The target is a DsrH-like protein from an unclassified Methanothrix.

Target sequence: MDVFLLTKPPKSERSELCLKLLVRSERSRLYLAGDGVYHLLSQAGEIPPSCDVLACKEDVAARGVVPSGRAEVLDEFYDNLVEEVMESTGRFFSF

Starting binder sequence: DIKAQIDKLFSFLQQLFDRIKAEYDNGGASKDEVDHAFKLLDAIEKRYEKLDKNNGLSDEIAERFFEILENILSQLESIIKQ

Every structure here, and every gain, loss or tie, came from computation rather than measurement.

## Phe65Gln

Swapping Phe65 in the binder's third helix for glutamine gave a predicted loss. Both side chains lay against the target's Met86, and the binder's Arg47 now reached that methionine too. Contact survived, but a polar amide was probably a poorer partner for greasy methionine than an aromatic ring.

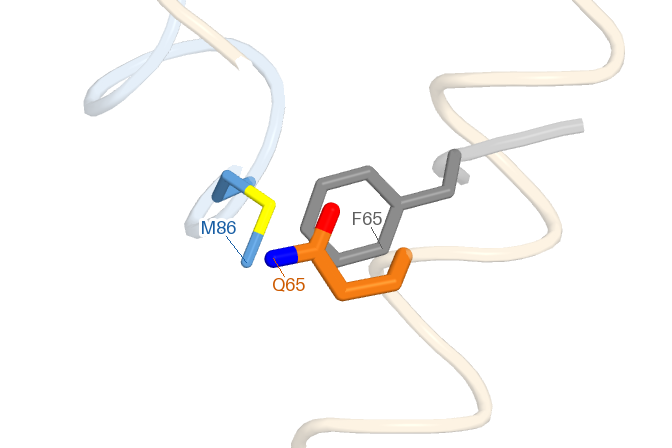
Phe65Gln beside Met86, with the old side chain in gray, the new one in orange and target residues in blue. The close-ups each come from a single predicted structure, whose polar contacts are dashed; the text follows the consensus of the predictions, so the two can differ.

## Leu40Lys

Leu40Lys, in the second helix, was expected to hurt. The leucine had only grazed the target's Tyr78, Leu81 and Val82, and the variant could not be placed reliably on the target. Bringing a charge into such nonpolar surroundings may have been costly.

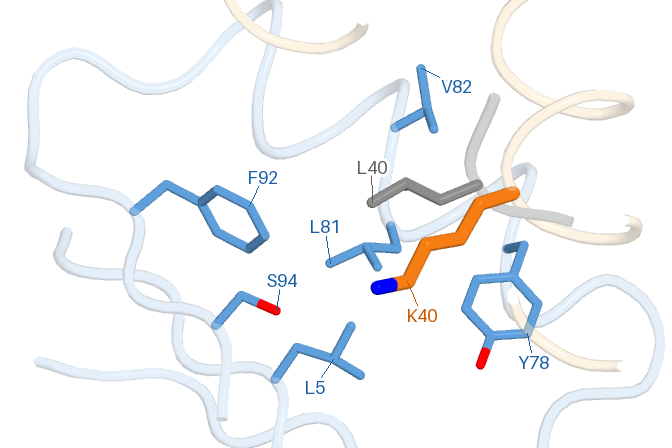
Leu40Lys with the target's Leu5, Tyr78, Leu81, Val82, Phe92 and Ser94.

## Ile61Trp

With Ile61Trp, in the third helix, the modelled interaction got weaker. Isoleucine had just brushed the target's Met86, whereas tryptophan rested on both Met86 and Glu87. Elsewhere, the binder's His36 reached target Leu5, while its Arg64 lost side-chain contact with target Val85. The bulky ring may have disturbed its neighbors' fit.

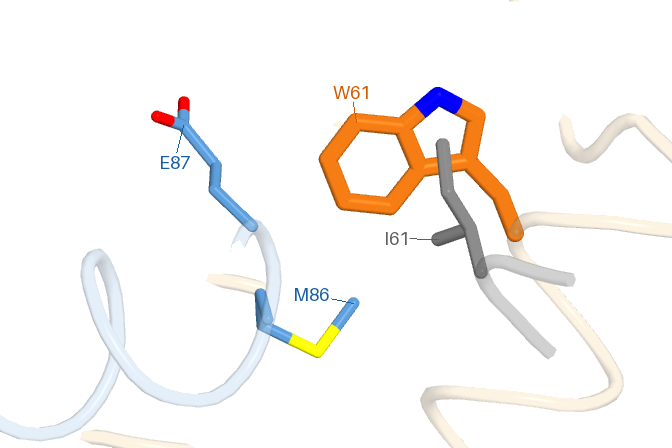
Ile61Trp near the target's Met86 and Glu87.

## Lys39Asp/Phe65Leu

Lys39Asp/Phe65Leu produced a large predicted loss. Lys39, in the second helix, had lain along the target's Tyr78, and Phe65 against Met86; the variant's binding position was uncertain. Aspartate put a negative charge near target Glu58 and leucine removed a ring, so either swap could have contributed.

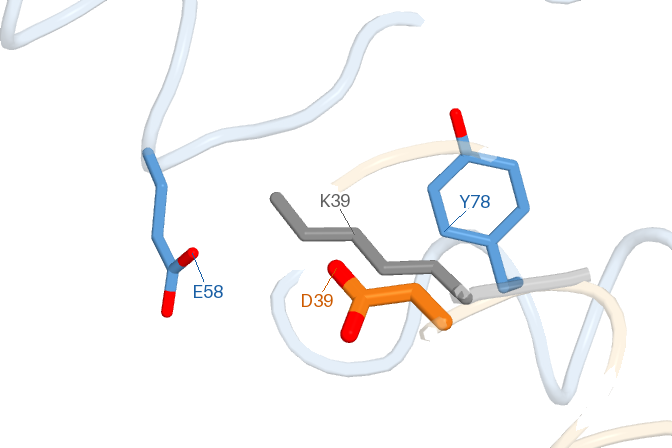
Lys39Asp with the target's Glu58 and Tyr78.

## Ala43Leu

Ala43Leu was expected to hurt badly. This second-helix alanine had nestled against the target's Tyr78 and Val82, and with leucine no dependable arrangement emerged. Although leucine suits nonpolar neighbors, there was probably room for little more than a methyl group.

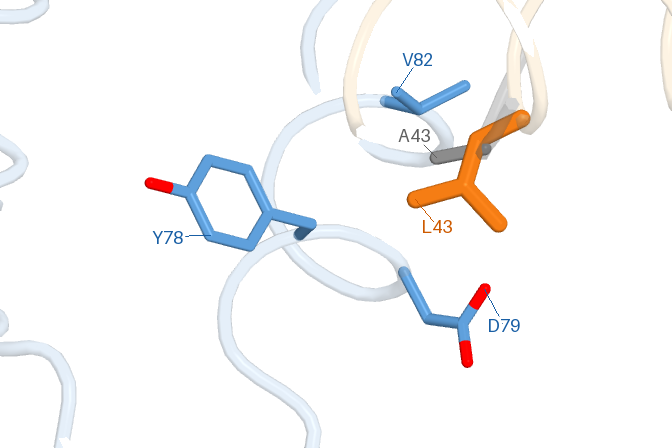
Ala43Leu facing the target's Tyr78, Asp79 and Val82.

## Glu33Gln/Ile61Ala

The pair Glu33Gln/Ile61Ala weakened the modelled interaction. Glu33, in the second helix, had formed a salt bridge with the target's Lys8, which neutral glutamine cannot do, and alanine shortened a side chain that had skimmed Met86. The resulting complex was too uncertain to interpret, and the two effects could not be separated.

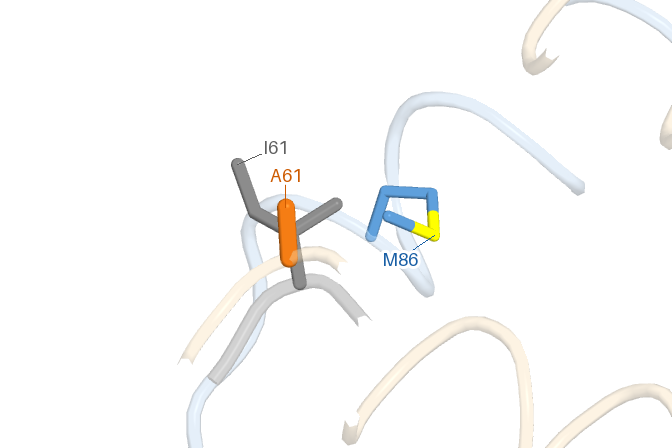
Ile61Ala near the target's Met86.

## Ala43Glu

A large predicted loss followed Ala43Glu. Alanine's fit against the target's Tyr78 and Val82 again gave way to an uncertain complex. Repulsion from nearby target Asp79 was possible, but since uncharged leucine had also fared badly, crowding was the simpler explanation.

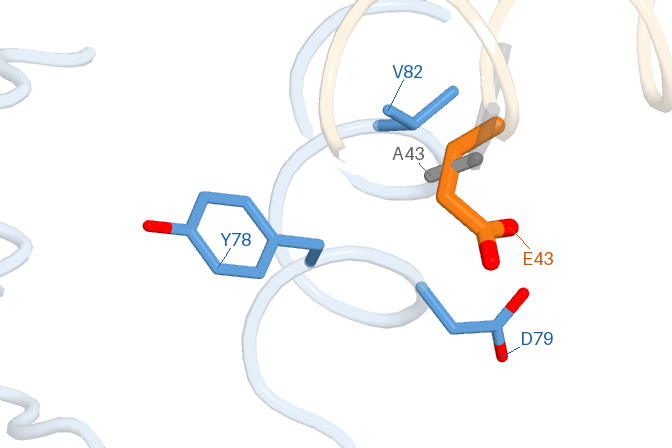
Ala43Glu with the target's Tyr78, Asp79 and Val82.

## Phe65Ile

Phe65Ile was expected to hurt binding. Isoleucine still met the target's Met86, as the binder's Arg47 now did, but Arg64 no longer rested against target Val85. Together with the glutamine variant, this suggested that the ring's size or shape mattered beyond being hydrophobic.

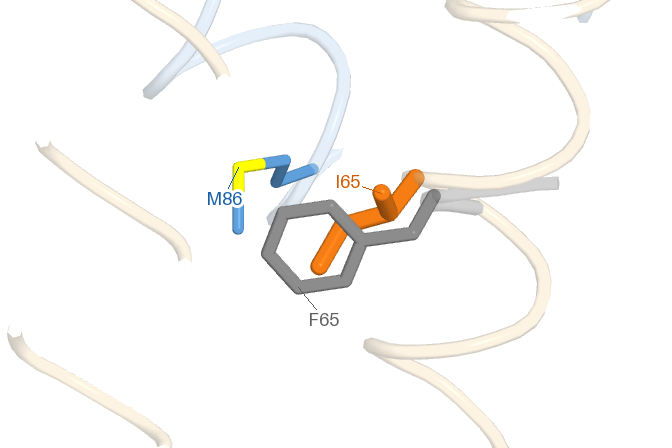
Phe65Ile beside the target's Met86.

## His36Ile

His36Ile, in the second helix, brought a predicted gain. Histidine had touched the target's Thr7 and Ala33 and hydrogen-bonded to Tyr78. Isoleucine kept only the Thr7 contact, while the binder's Asn71 gained a hydrogen bond to the backbone of target Phe92. A nonpolar side chain may have been easier to bury here, though the contacts alone did not explain the gain. This variant became the baseline.

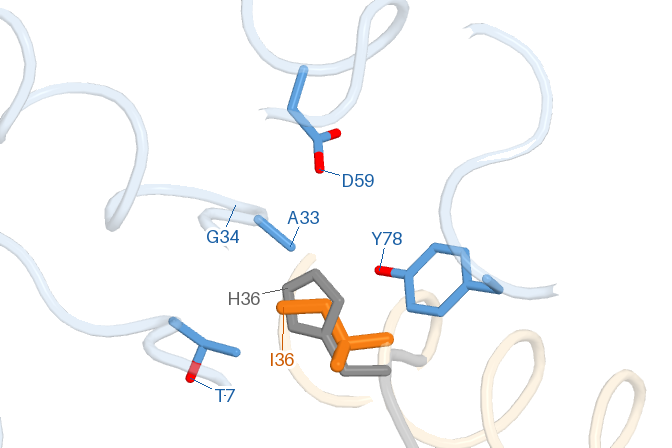
His36Ile among the target's Thr7, Ala33, Gly34, Asp59 and Tyr78.

## Asp32Phe/Lys39Asn

The modelled interaction became much weaker with Asp32Phe/Lys39Asn, both in the second helix. In the baseline, Asp32 sat near the target's like-charged Asp35 but formed a salt bridge with Arg63, while Lys39 paired with Glu58 and lay along Tyr78. Phenylalanine touched target Gly34 instead, and asparagine kept only Tyr78.

The binder gained a Leu40 contact with target Leu5 and an Arg47 salt bridge with target Glu87. These apparently did not make up for the lost charge pairs, though neither swap was tested alone.

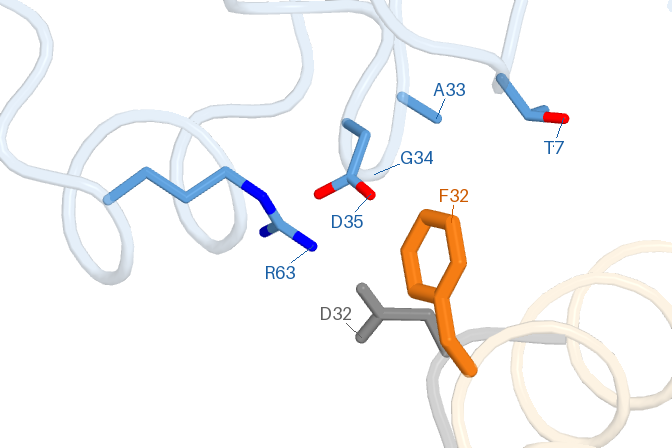
Asp32Phe with the target's Thr7, Ala33, Gly34, Asp35 and Arg63.

## Phe65Trp

Phe65Trp left predicted binding about the same. Tryptophan took over the contact with the target's Met86, and the binder's Gln75 settled against target Ser94 and Phe95. Another large ring seemed an adequate substitute where glutamine and isoleucine had not been, but the baseline kept phenylalanine.

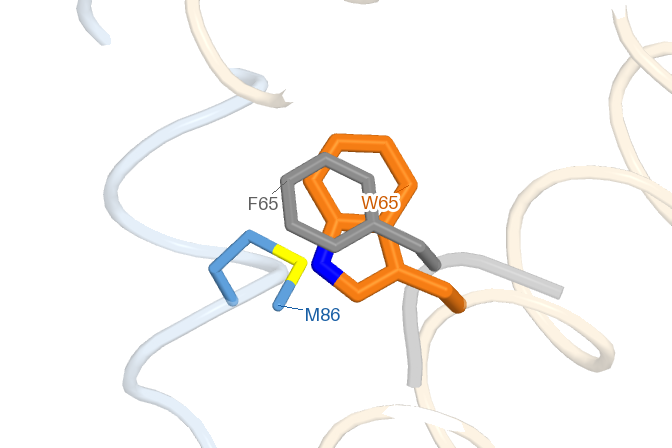
Phe65Trp beside the target's Met86.

## Lys46Ala

Lys46Ala, in the second helix, was expected to make little difference. It removed a salt bridge with the target's Asp79, and alanine found no lasting partner. Charge pairs exposed to water often contribute little, which may have been true here. The baseline retained Lys46.

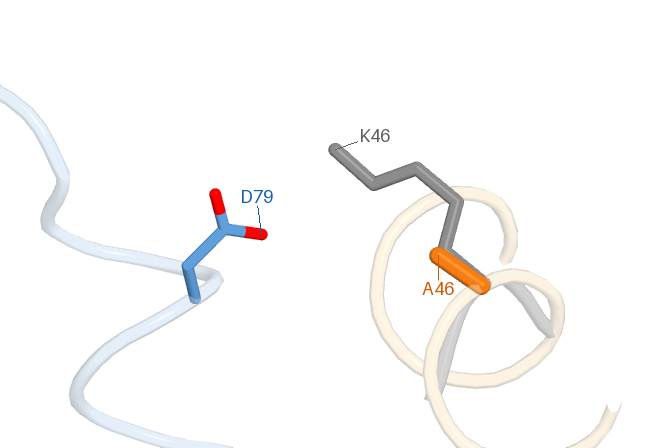
Lys46Ala opposite the target's Asp79.

## Ile36Thr/Phe65Tyr

Ile36Thr/Phe65Tyr came out as a predicted loss. Where isoleucine had pressed against the target's Thr7, threonine only grazed Thr7 and Tyr78. Tyrosine preserved the Met86 contact. The binder's Ala43 gained contact with target Val82, and Arg47 with Glu83 and Met86, while the Lys46 salt bridge disappeared. Weaker nonpolar packing at position 36 was a plausible cause, but tyrosine's added hydroxyl could not be ruled out.

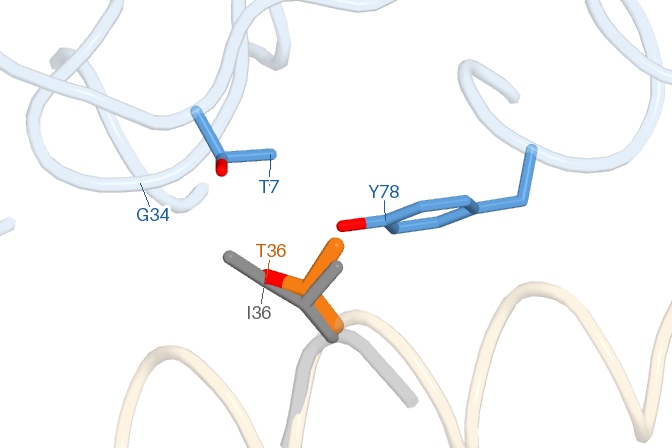
Ile36Thr with the target's Thr7, Gly34 and Tyr78.

## Arg47Tyr/Arg64Leu

Arg47Tyr/Arg64Leu gave a large predicted gain. In the second helix, Arg47 had touched the target's Val82, whereas tyrosine spread across Val82, Glu83 and Met86. In the third, Arg64 had lain against target Val85 and Met86 and hydrogen-bonded to the backbone of Val85 and Gly90; leucine had no stable partner.

The binder also shifted on the target. Its Phe65 left Met86, and Ile68 left both Val85 and Met86. The binder's own Lys8, in the first helix, moved in against Met86 and hydrogen-bonded to the backbone of Val85 and Ser88. Tyrosine may have covered the nonpolar patch better while losing Arg64 freed the site for Lys8, but neither swap could be credited alone. Both entered the baseline.

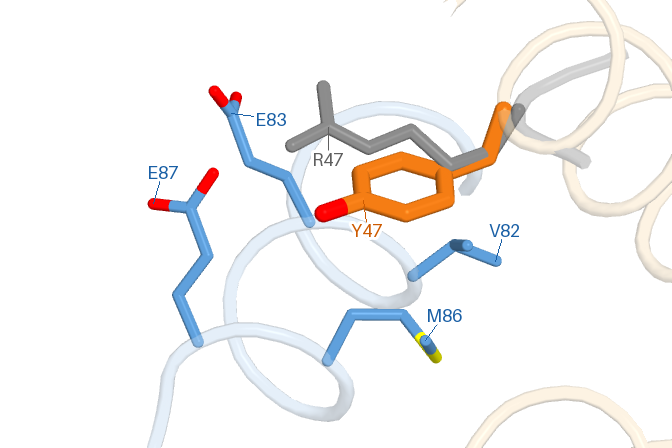
Arg47Tyr with the target's Val82, Glu83, Met86 and Glu87.

## Leu40Phe/Leu64Lys

Leu40Phe/Leu64Lys was expected to hurt severely. Leu40 had rested on the target's Tyr78, and phenylalanine also reached Leu5, Leu81, Val82 and Phe92. Unlike the disengaged leucine, Lys64 touched target Met86 and hydrogen-bonded to the backbone of Val85 and Ser88.

The binder shifted, bringing its Phe65 and Ile68 back to the target and costing its Lys8 those same partners. The richer contacts at the swapped positions apparently came with a less favorable overall arrangement.

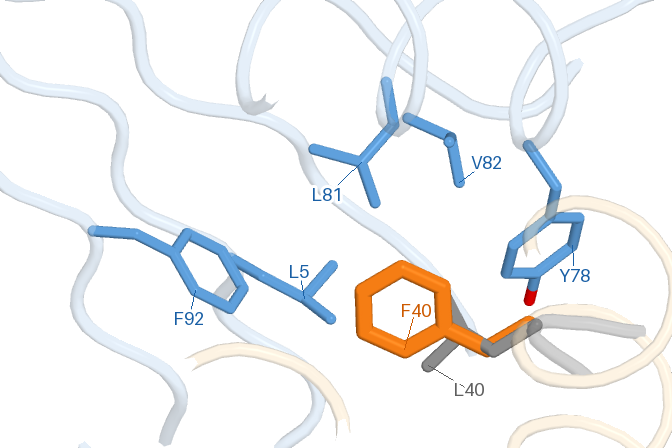
Leu40Phe among the target's Leu5, Tyr78, Leu81, Val82 and Phe92.

## Leu64Lys/Phe65Leu

With Leu64Lys/Phe65Leu, the modelled interaction weakened sharply. Neither position had held on to the target in the baseline. Now both touched Met86, and Lys64 hydrogen-bonded to the backbone of Ser88 and Gly90. The binder moved, its Ile68 returning to target Val85 and Met86 and its Asn71 to Phe92, while its Lys8 again lost its hold.

Both Lys64 variants thus suggested that a long, positive side chain here competed with binder Lys8, although each carried another swap.

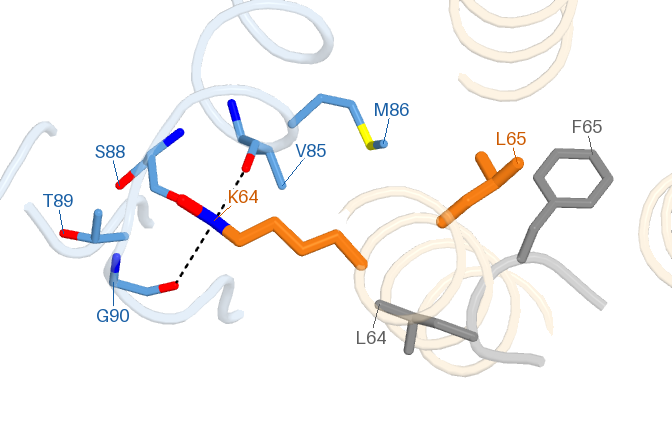
Leu64Lys/Phe65Leu, with the old binder overlaid on the new pose, near the target's Val85, Met86, Ser88, Thr89 and Gly90.

## What the predictions favor

The best design was His36Ile/Arg47Tyr/Arg64Leu, with a confidently modelled interface and a large predicted gain over the start.

Final binder sequence: DIKAQIDKLFSFLQQLFDRIKAEYDNGGASKDEVDIAFKLLDAIEKYYEKLDKNNGLSDEIAELFFEILENILSQLESIIKQ

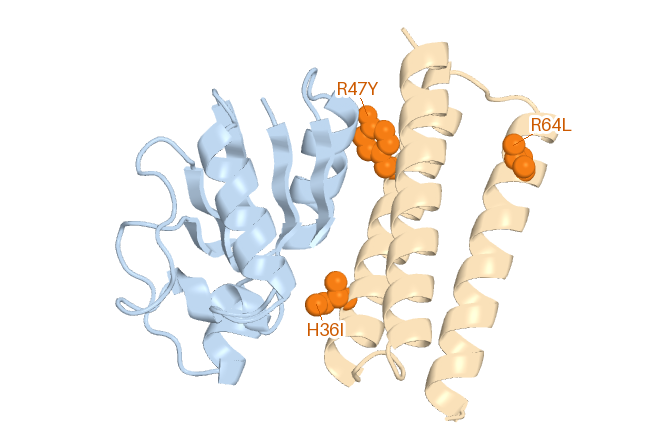
The final complex, with the target in pale blue, the binder in pale orange and the side chains changed from the start as orange spheres.

The predictions favored a binder whose first and second helices covered the target's nonpolar surface. On the second, that meant isoleucine at 36 against target Thr7, Ala33 and Tyr78, leucine at 40 and a small alanine at 43 against Tyr78, Ile44 against Val82, and tyrosine at 47 across Val82, Glu83 and Met86. On the first, Leu9 met target Met86, Phe12 covered Val82, Val85 and Phe92, Lys8 bonded to the backbone of Val85 and Ser88, and Arg19 to Thr7, Ser94 and Phe95. These first-helix residues were never swapped, so their individual worth remained untested.

Complementary charges surrounded this core: binder Glu23 and Glu33 paired with target Lys8, Asp32 with Arg63, Lys39 with Glu58, and Lys50 with Glu83. Variants that removed charges at 32, 33 or 39 all gave predicted losses, always alongside another swap, whereas the Lys46 bridge to target Asp79 appeared dispensable.

The predictions argued against enlarging position 43, putting lysine at 40 or tryptophan at 61, and restoring a positive side chain at 64. A large ring at 65 was preferred while the third helix faced Met86. Above all, they favored a good overall seating of the helices over extra contacts at any single position.